# Reading the interface of a minibinder against a plasmid stabilization protein

The starting design is a helical minibinder of 80 residues that rests its first, second and fourth helices against the target, a plasmid stabilization protein from Bacillota. All structures and outcomes here are computed predictions, and none comes from an experiment.

Target sequence: MEIENAAERDMYNILSYITETLKEPASALRLYTSIKEQIVKLSTMPERNSIVDDQPYASIGVRRLFIENYVLFYVIDEPVLTVHIIRVLYNRREWHSLLGELNERRAK

Starting design: NNQVELEIYFFSMLGLLFLIKITAAMIEKVKDKKIKKTLKKILKRLRKGARKLKRTGDKREVYLEIMGDARYFEEYAAKQ

Predicted starting complex, target first:
Amino acid sequence: MEIENAAERDMYNILSYITETLKEPASALRLYTSIKEQIVKLSTMPERNSIVDDQPYASIGVRRLFIENYVLFYVIDEPVLTVHIIRVLYNRREWHSLLGELNERRAK
Amino acid sequence: NNQVELEIYFFSMLGLLFLIKITAAMIEKVKDKKIKKTLKKILKRLRKGARKLKRTGDKREVYLEIMGDARYFEEYAAKQ
């Protein structure tokens, strides 16, 4: 299990926004706890979530896990069966463009 | 214990800085004087832990020192 730097930064930024801008520290704490619990569950059965339908992300095996109004994106590195958590984004944002930036970084 | 090992694995400087931030914000909003006093003690320990983590990089040692504080937050969240 690896949490990539971009995903860790996404979580920090989301939680900081809820805490400091929205002034909802209890809500931020609940989201943080929920994310951690879901990541732990993911480590035991990572294939339970479907691959996204959108190209080119489907071709590289990007999967999604919904947590409240957020989407956690990950890939399974099949040769070593390692889960890489790549991004955490708001479900109704233009996550396609943000995820597209990641796809460009992974291209050869 | 597998759960503790997973908690250590996910423990990071950014996660610790978030816990510091959340604790400070909760101190300002919580009305219960006993809870506020507990949160102030936790904030002091978390800040000490952050300095130690920056100095040593020893995630395991620092997490084990503050893991009671992290679990306090999980229990508090479950009650809210």

On the binder's first helix, Tyr9 and Phe10 meet the target's N-terminus, and Ser12 in the following loop hydrogen bonds to target Glu8. The second helix runs past target Tyr12 toward Pro25, with binder Lys21 forming a salt bridge to target Glu20. On the fourth helix, Phe73, Tyr76 and Ala77 gather around target Leu29.

Each design makes one edit to the working design, meaning the best binder so far, and is compared with it.

## Design 1

Is the predicted effect of lysine 21 to glutamate on affinity positive, negative, or null? Null, so the working design stays as it is.

Binder Lys21 hydrogen bonds to target Tyr12 and pairs with Glu20. Glutamate gives up both interactions and puts a like charge near Glu20, but it hydrogen bonds to target Ser16. The salt bridge appears dispensable when another polar contact is available.

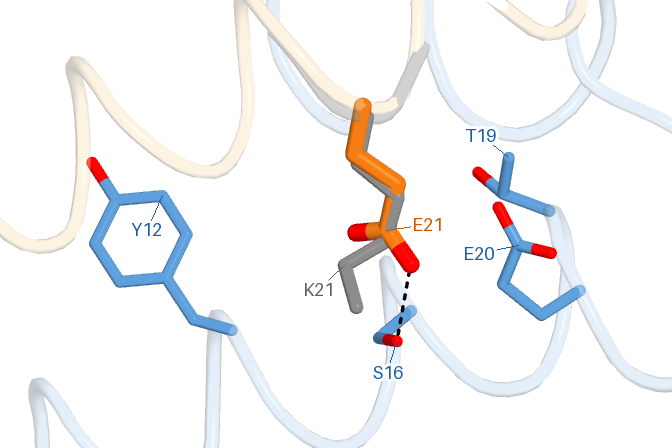
Lysine 21 to glutamate, with the old side chain in gray, the new one in orange, and target Tyr12, Ser16, Thr19 and Glu20 in blue. Each close-up shows one of several predicted models, with close polar atoms joined by dashes; the text goes by what most predictions agree on, which may be fewer bonds.

## Design 2

Up, down, or flat: how does phenylalanine 10 to leucine affect modelled binding? Flat, and phenylalanine stays.

From the first helix, Phe10 touches target Met1, Ile3 and Ile39, while the smaller leucine reaches only Ile3. New contacts elsewhere, including binder Leu19 against target Tyr32, may make up the difference.

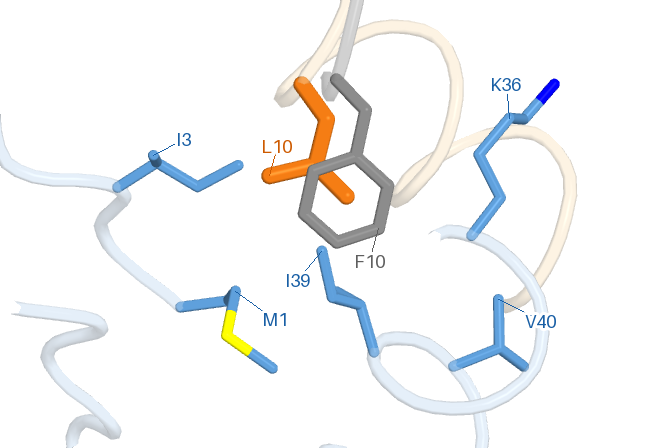
Phenylalanine 10 to leucine, beside target Met1, Ile3, Lys36, Ile39 and Val40.

## Design 3

Is binding expected to be worse or better with lysine 21 to glycine? Worse, and the edit is dropped.

This variant cannot be placed reliably on the target, so its contacts are unknown. Glycine has no side chain to reach target Tyr12, Ser16 or Glu20, and its flexibility may also weaken the binder's second helix.

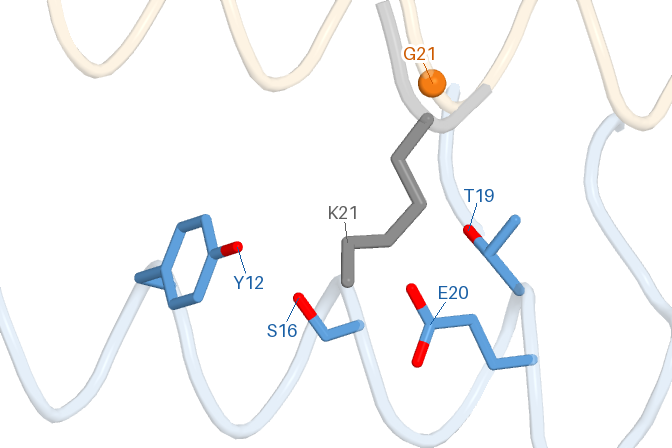
Lysine 21 to glycine, with target Tyr12, Ser16, Thr19 and Glu20.

## Design 4

In which direction does leucine 17 to tyrosine push predicted binding? Nowhere; it stays put, and leucine remains.

Leu17, on the second helix, lies against target Tyr12, whereas the new tyrosine finds no lasting partner. Elsewhere, binder Ser12 loses its hydrogen bond to target Glu8, and binder Tyr9 gains one to the backbone of target Ile3. Such gains and losses may cancel.

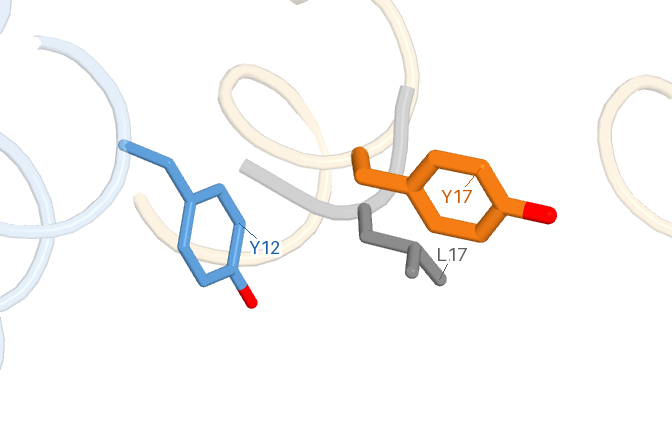
Leucine 17 to tyrosine, next to target Tyr12.

## Design 5

What is the computed verdict on serine 12 to aspartate: tighter, looser, or the same binding? Looser, so serine is kept.

The binder's loop serine hydrogen bonds to target Glu8, and with aspartate no trustworthy arrangement of the complex emerges. Repulsion between the negative side chains is a plausible cause, since design 4 loses the same hydrogen bond without an overall penalty.

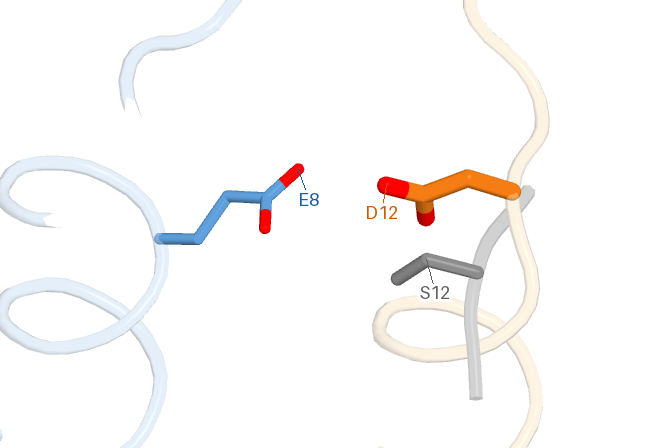
Serine 12 to aspartate, next to target Glu8.

## Design 6

Does lysine 21 to isoleucine have a positive, negative, or null effect on predicted affinity? Negative, and lysine stays.

As with glycine, the binder's placement becomes uncertain. Isoleucine's branched hydrocarbon cannot hydrogen bond to target Tyr12 or Ser16. Because lysine and glutamate fare alike, the position seems to need a long polar side chain more than a particular charge.

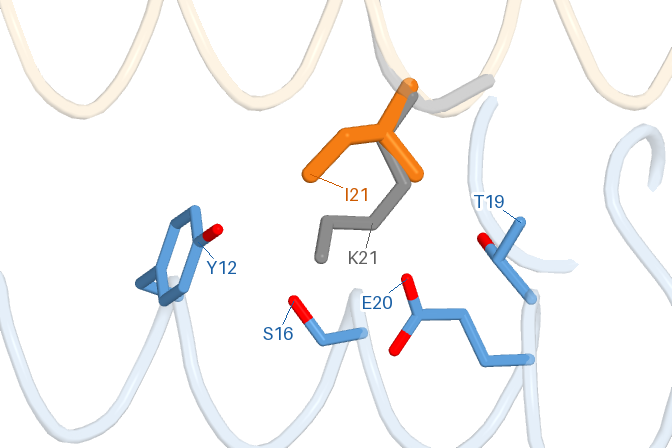
Lysine 21 to isoleucine, with target Tyr12, Ser16, Thr19 and Glu20.

## Design 7

Is modelled binding up, down, or flat with phenylalanine 73 to leucine? Up, by a large margin, and this becomes the working design.

Phe73, on the fourth helix, presses against target Leu29, which leucine only grazes. Meanwhile, binder Ala77 and Gln80 gain contact with target Ala26. The bulky ring may have been holding the end of this helix away, with the smaller hydrophobic side chain letting it settle.

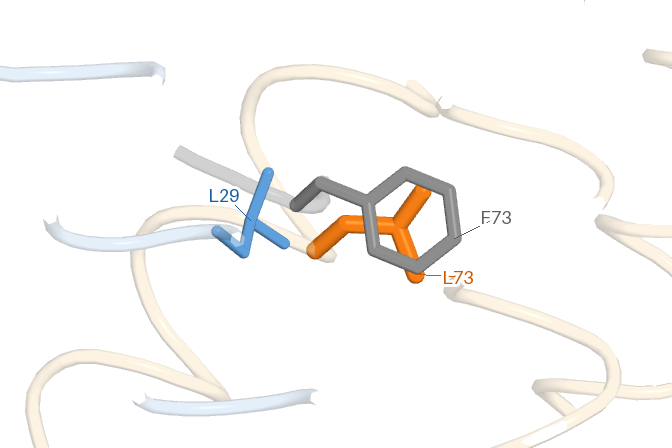
Phenylalanine 73 to leucine, beside target Leu29.

## Design 8

Is predicted binding worse or better with tyrosine 9 to arginine? Better, and Arg9 joins Leu73 in the working design.

Tyr9, on the first helix, lies against target Met1 and Glu2 and hydrogen bonds to their backbone. Arginine only brushes them, so the contacts do not explain the gain. In general, arginine suits an exposed helical position, which might contribute.

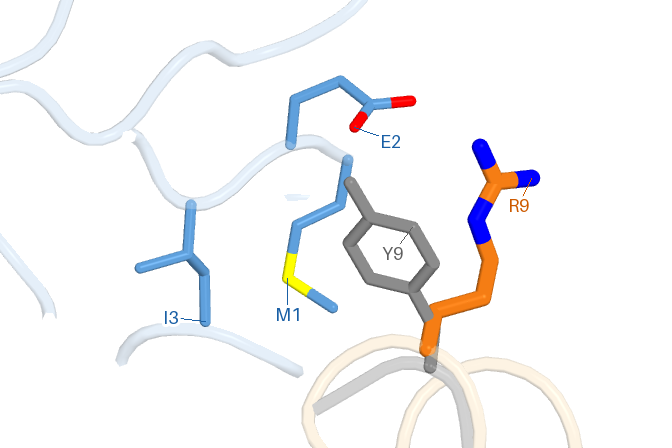
Tyrosine 9 to arginine, near target Met1, Glu2 and Ile3.

## Design 9

Which way does phenylalanine 18 to alanine push computed binding? Upward, and Ala18 is carried forward with Arg9 and Leu73.

From the second helix, Phe18 reaches target Tyr12, Leu15, Ala28 and Tyr32, while alanine keeps only Tyr12 and Leu15. Binder Phe10 gains target Ile35 and binder Leu14 gains target Arg9, although the hydrogen bond from binder Ser12 is lost. A small, helix-favoring residue may let the surrounding surfaces fit more closely.

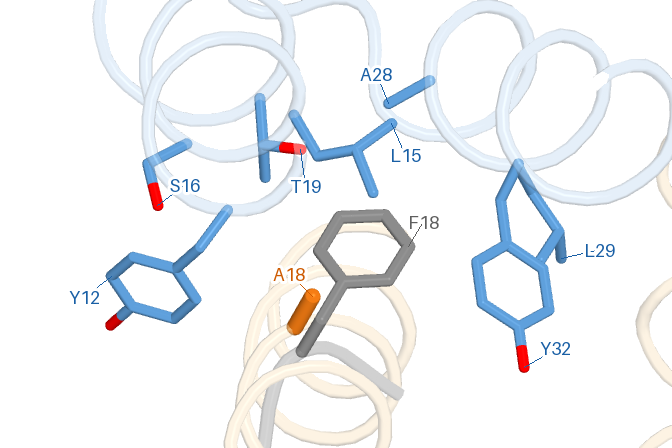
Phenylalanine 18 to alanine, among target residues including Tyr12, Leu15, Ala28 and Tyr32.

## Design 10

Tighter, looser, or the same: what binding is predicted for leucine 14 to arginine? The same, so the edit is set aside.

Leu14, early in the second helix, rests on target Glu8, Arg9 and Tyr12. Arginine adds a salt bridge to target Glu8 and a hydrogen bond to Asn5, but leaves Tyr12 and sits near the target's positive Arg9. On this patch of mixed charge, the benefits and costs seem to balance.

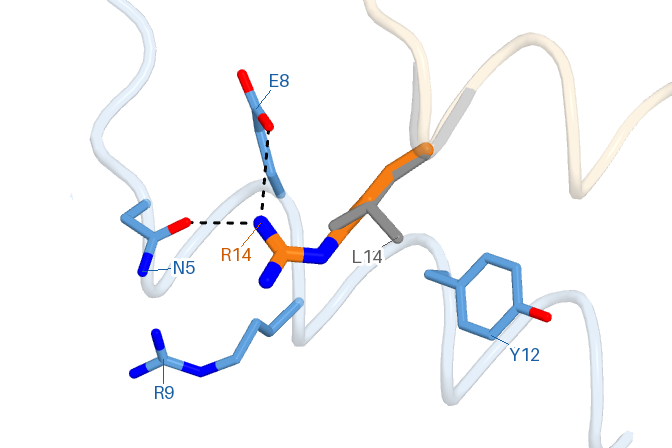
Leucine 14 to arginine, with target Asn5, Glu8, Arg9 and Tyr12.

## Design 11

Is the expected effect of isoleucine 22 to tryptophan on affinity positive, negative, or null? Negative, and isoleucine remains.

Ile22, on the second helix, fits among target Thr19, Pro25, Ala28 and Leu29. Tryptophan leaves Pro25, reaches target Leu15 and Tyr32, and hydrogen bonds to Thr19. Further contacts form nearby, but binder Leu6, Phe10 and Leu14 lose target Met1, Ile35 and Arg9, respectively. The large ring probably makes its local gains at the expense of the overall fit.

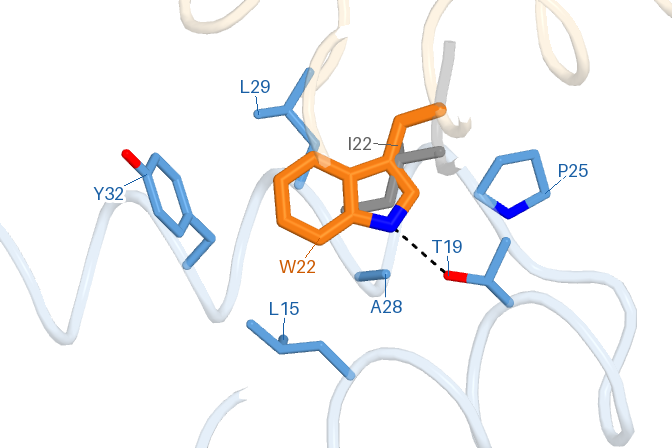
Isoleucine 22 to tryptophan, among target Leu15, Thr19, Pro25, Ala28, Leu29 and Tyr32.

## Design 12

Up, down, or flat: where does phenylalanine 10 to tryptophan leave predicted binding? Flat, and the working design is unchanged.

Binder Phe10 now sits in a largely hydrophobic patch formed by target Ile3, Met11, Tyr32, Ile35, Lys36 and Ile39. Tryptophan keeps these partners and hydrogen bonds to Tyr32, while binder Leu6 loses target Met1. The patch seems to accept the larger ring without rewarding it.

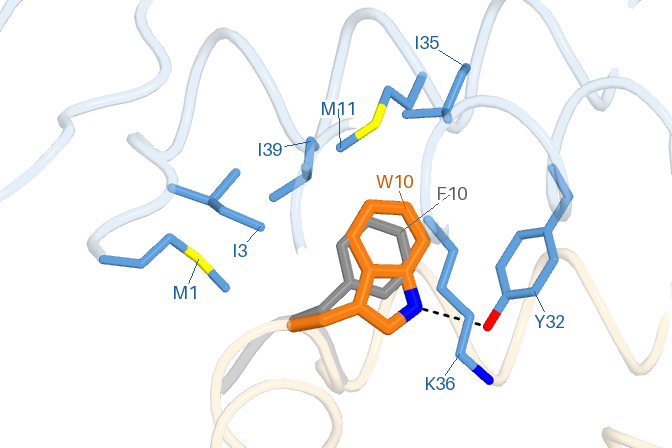
Phenylalanine 10 to tryptophan, among target residues including Ile3, Met11, Tyr32, Ile35 and Ile39.

## Design 13

Is modelled binding worse or better with leucine 6 to glutamine? Neither; it is unchanged, and leucine stays.

Leu6, on the first helix, touches target Met1, Val40 and Ser43. Glutamine retains Val40 and Ser43, which suggests that a polar side chain of similar size serves here and that the Met1 contact matters little.

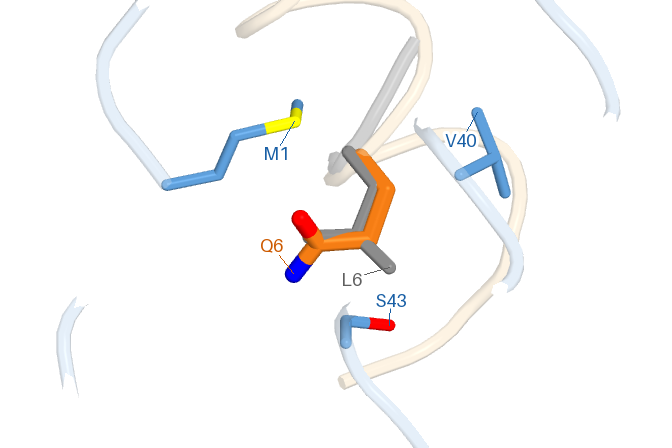
Leucine 6 to glutamine, beside target Met1, Val40 and Ser43.

## Design 14

In which direction does alanine 70 to isoleucine move expected binding? In neither, so alanine is kept.

Ala70, on the fourth helix, has no consistent contact with the target. Isoleucine extends just far enough to skim target Tyr32 and Lys36, probably burying too little surface to matter.

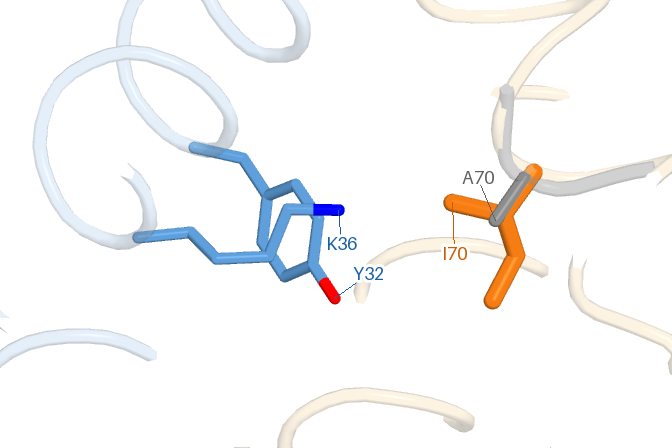
Alanine 70 to isoleucine, near target Tyr32 and Lys36.

## Design 15

What is the verdict on leucine 14 to proline: tighter, looser, or the same predicted binding? The same, and the edit is not kept.

Leucine's packing against target Glu8, Arg9 and Tyr12 shrinks to a light touch on Glu8 and Tyr12, while binder Ser12 regains its hydrogen bond to Glu8. Proline usually disrupts helices, but it is often accepted in their first turn, which may explain the tolerance.

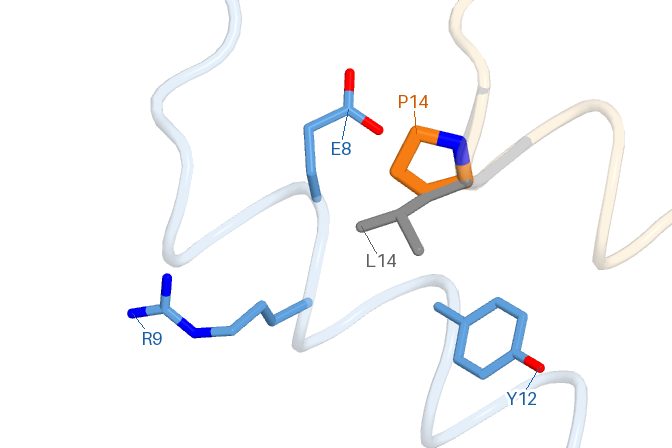
Leucine 14 to proline, with target Glu8, Arg9 and Tyr12.

## Design 16

Is the effect of leucine 14 to tyrosine on computed affinity positive, negative, or null? Null, and leucine again remains.

Tyrosine covers target Glu8, Arg9 and Tyr12 as leucine does, and the hydrogen bond from binder Ser12 returns. With arginine, proline and tyrosine all matching leucine, this position appears to ask little of its side chain.

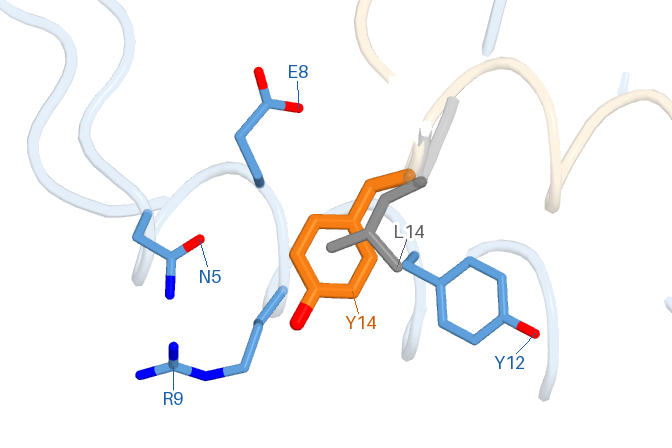
Leucine 14 to tyrosine, with target Asn5, Glu8, Arg9 and Tyr12.

## Design 17

Does predicted binding go up, go down, or stay flat with alanine 78 to glutamine? It stays flat, so alanine is retained.

Ala78, near the end of the fourth helix, hardly reaches target Arg30. The longer glutamine does lie against it, but contact between such flexible polar side chains may be worth little.

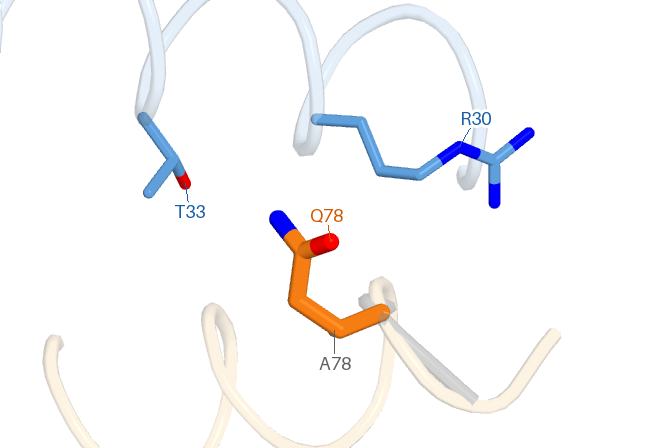
Alanine 78 to glutamine, near target Arg30 and Thr33.

## Design 18

Is binding modelled as worse or better with alanine 78 to isoleucine? Neither, and the working design stands.

Like alanine, isoleucine makes only glancing contact with target Arg30. Added bulk at this position, whether polar or hydrophobic, appears to find little to hold.

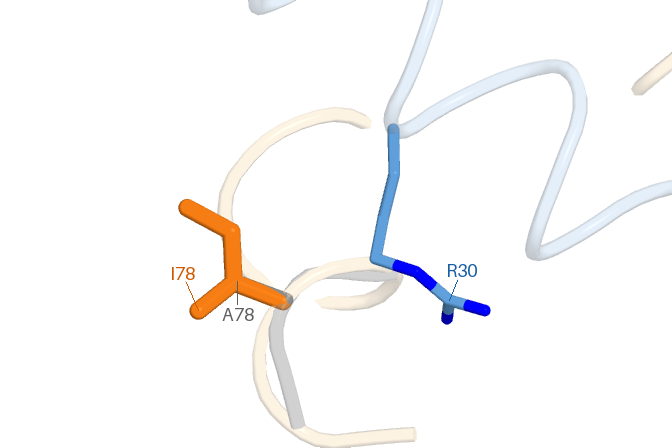
Alanine 78 to isoleucine, next to target Arg30.

## What does this target want from a binder?

The best overall is design 9, which combines phenylalanine 73 to leucine, tyrosine 9 to arginine and phenylalanine 18 to alanine. It is predicted to bind far better than the starting design, and its interface is modelled with confidence.

Final design: NNQVELEIRFFSMLGLLALIKITAAMIEKVKDKKIKKTLKKILKRLRKGARKLKRTGDKREVYLEIMGDARYLEEYAAKQ

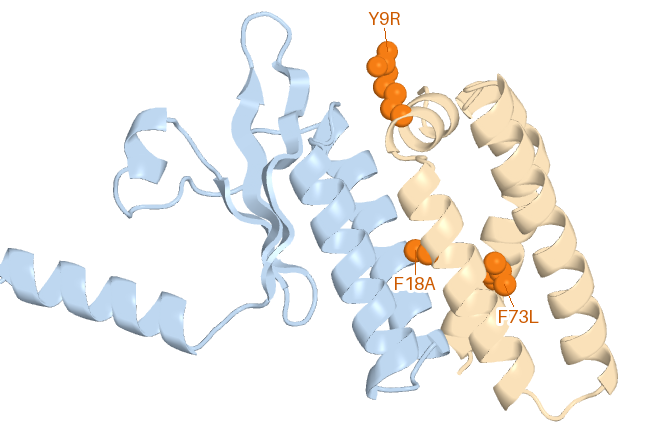
The whole final complex, with the target in pale blue, the binder in pale orange, and the side chains that differ from the start as orange spheres.

The predictions favor a hydrophobic face without excess bulk. Binder Phe10 occupies the patch around target Ile3, Met11, Ile35 and Ile39, where tryptophan does about as well, as does leucine in the starting design. Binder Ile22 and Met26 cover target Pro25 and Leu29, and binder Ala77 and Gln80 meet target Ala26. Alanine at binder position 18 and especially leucine at 73 are favored over phenylalanine, apparently because they let their neighbors settle.

Among polar residues, the predictions favor a long side chain at binder position 21 that can hydrogen bond to target Tyr12 or Ser16. They also prefer arginine to tyrosine at position 9, for reasons the contacts leave open. Binder Tyr63 and Glu74 engage target Lys36, though no edit tests them. Binder positions 6, 14, 17, 70 and 78 tolerate the replacements tried without gaining from them.

The predictions disfavor glycine or isoleucine at binder position 21, aspartate at 12 near target Glu8, and the large aromatic rings seen at 18, 22 and 73. Against this target, how the helices sit together seems to matter more than how much any one side chain touches.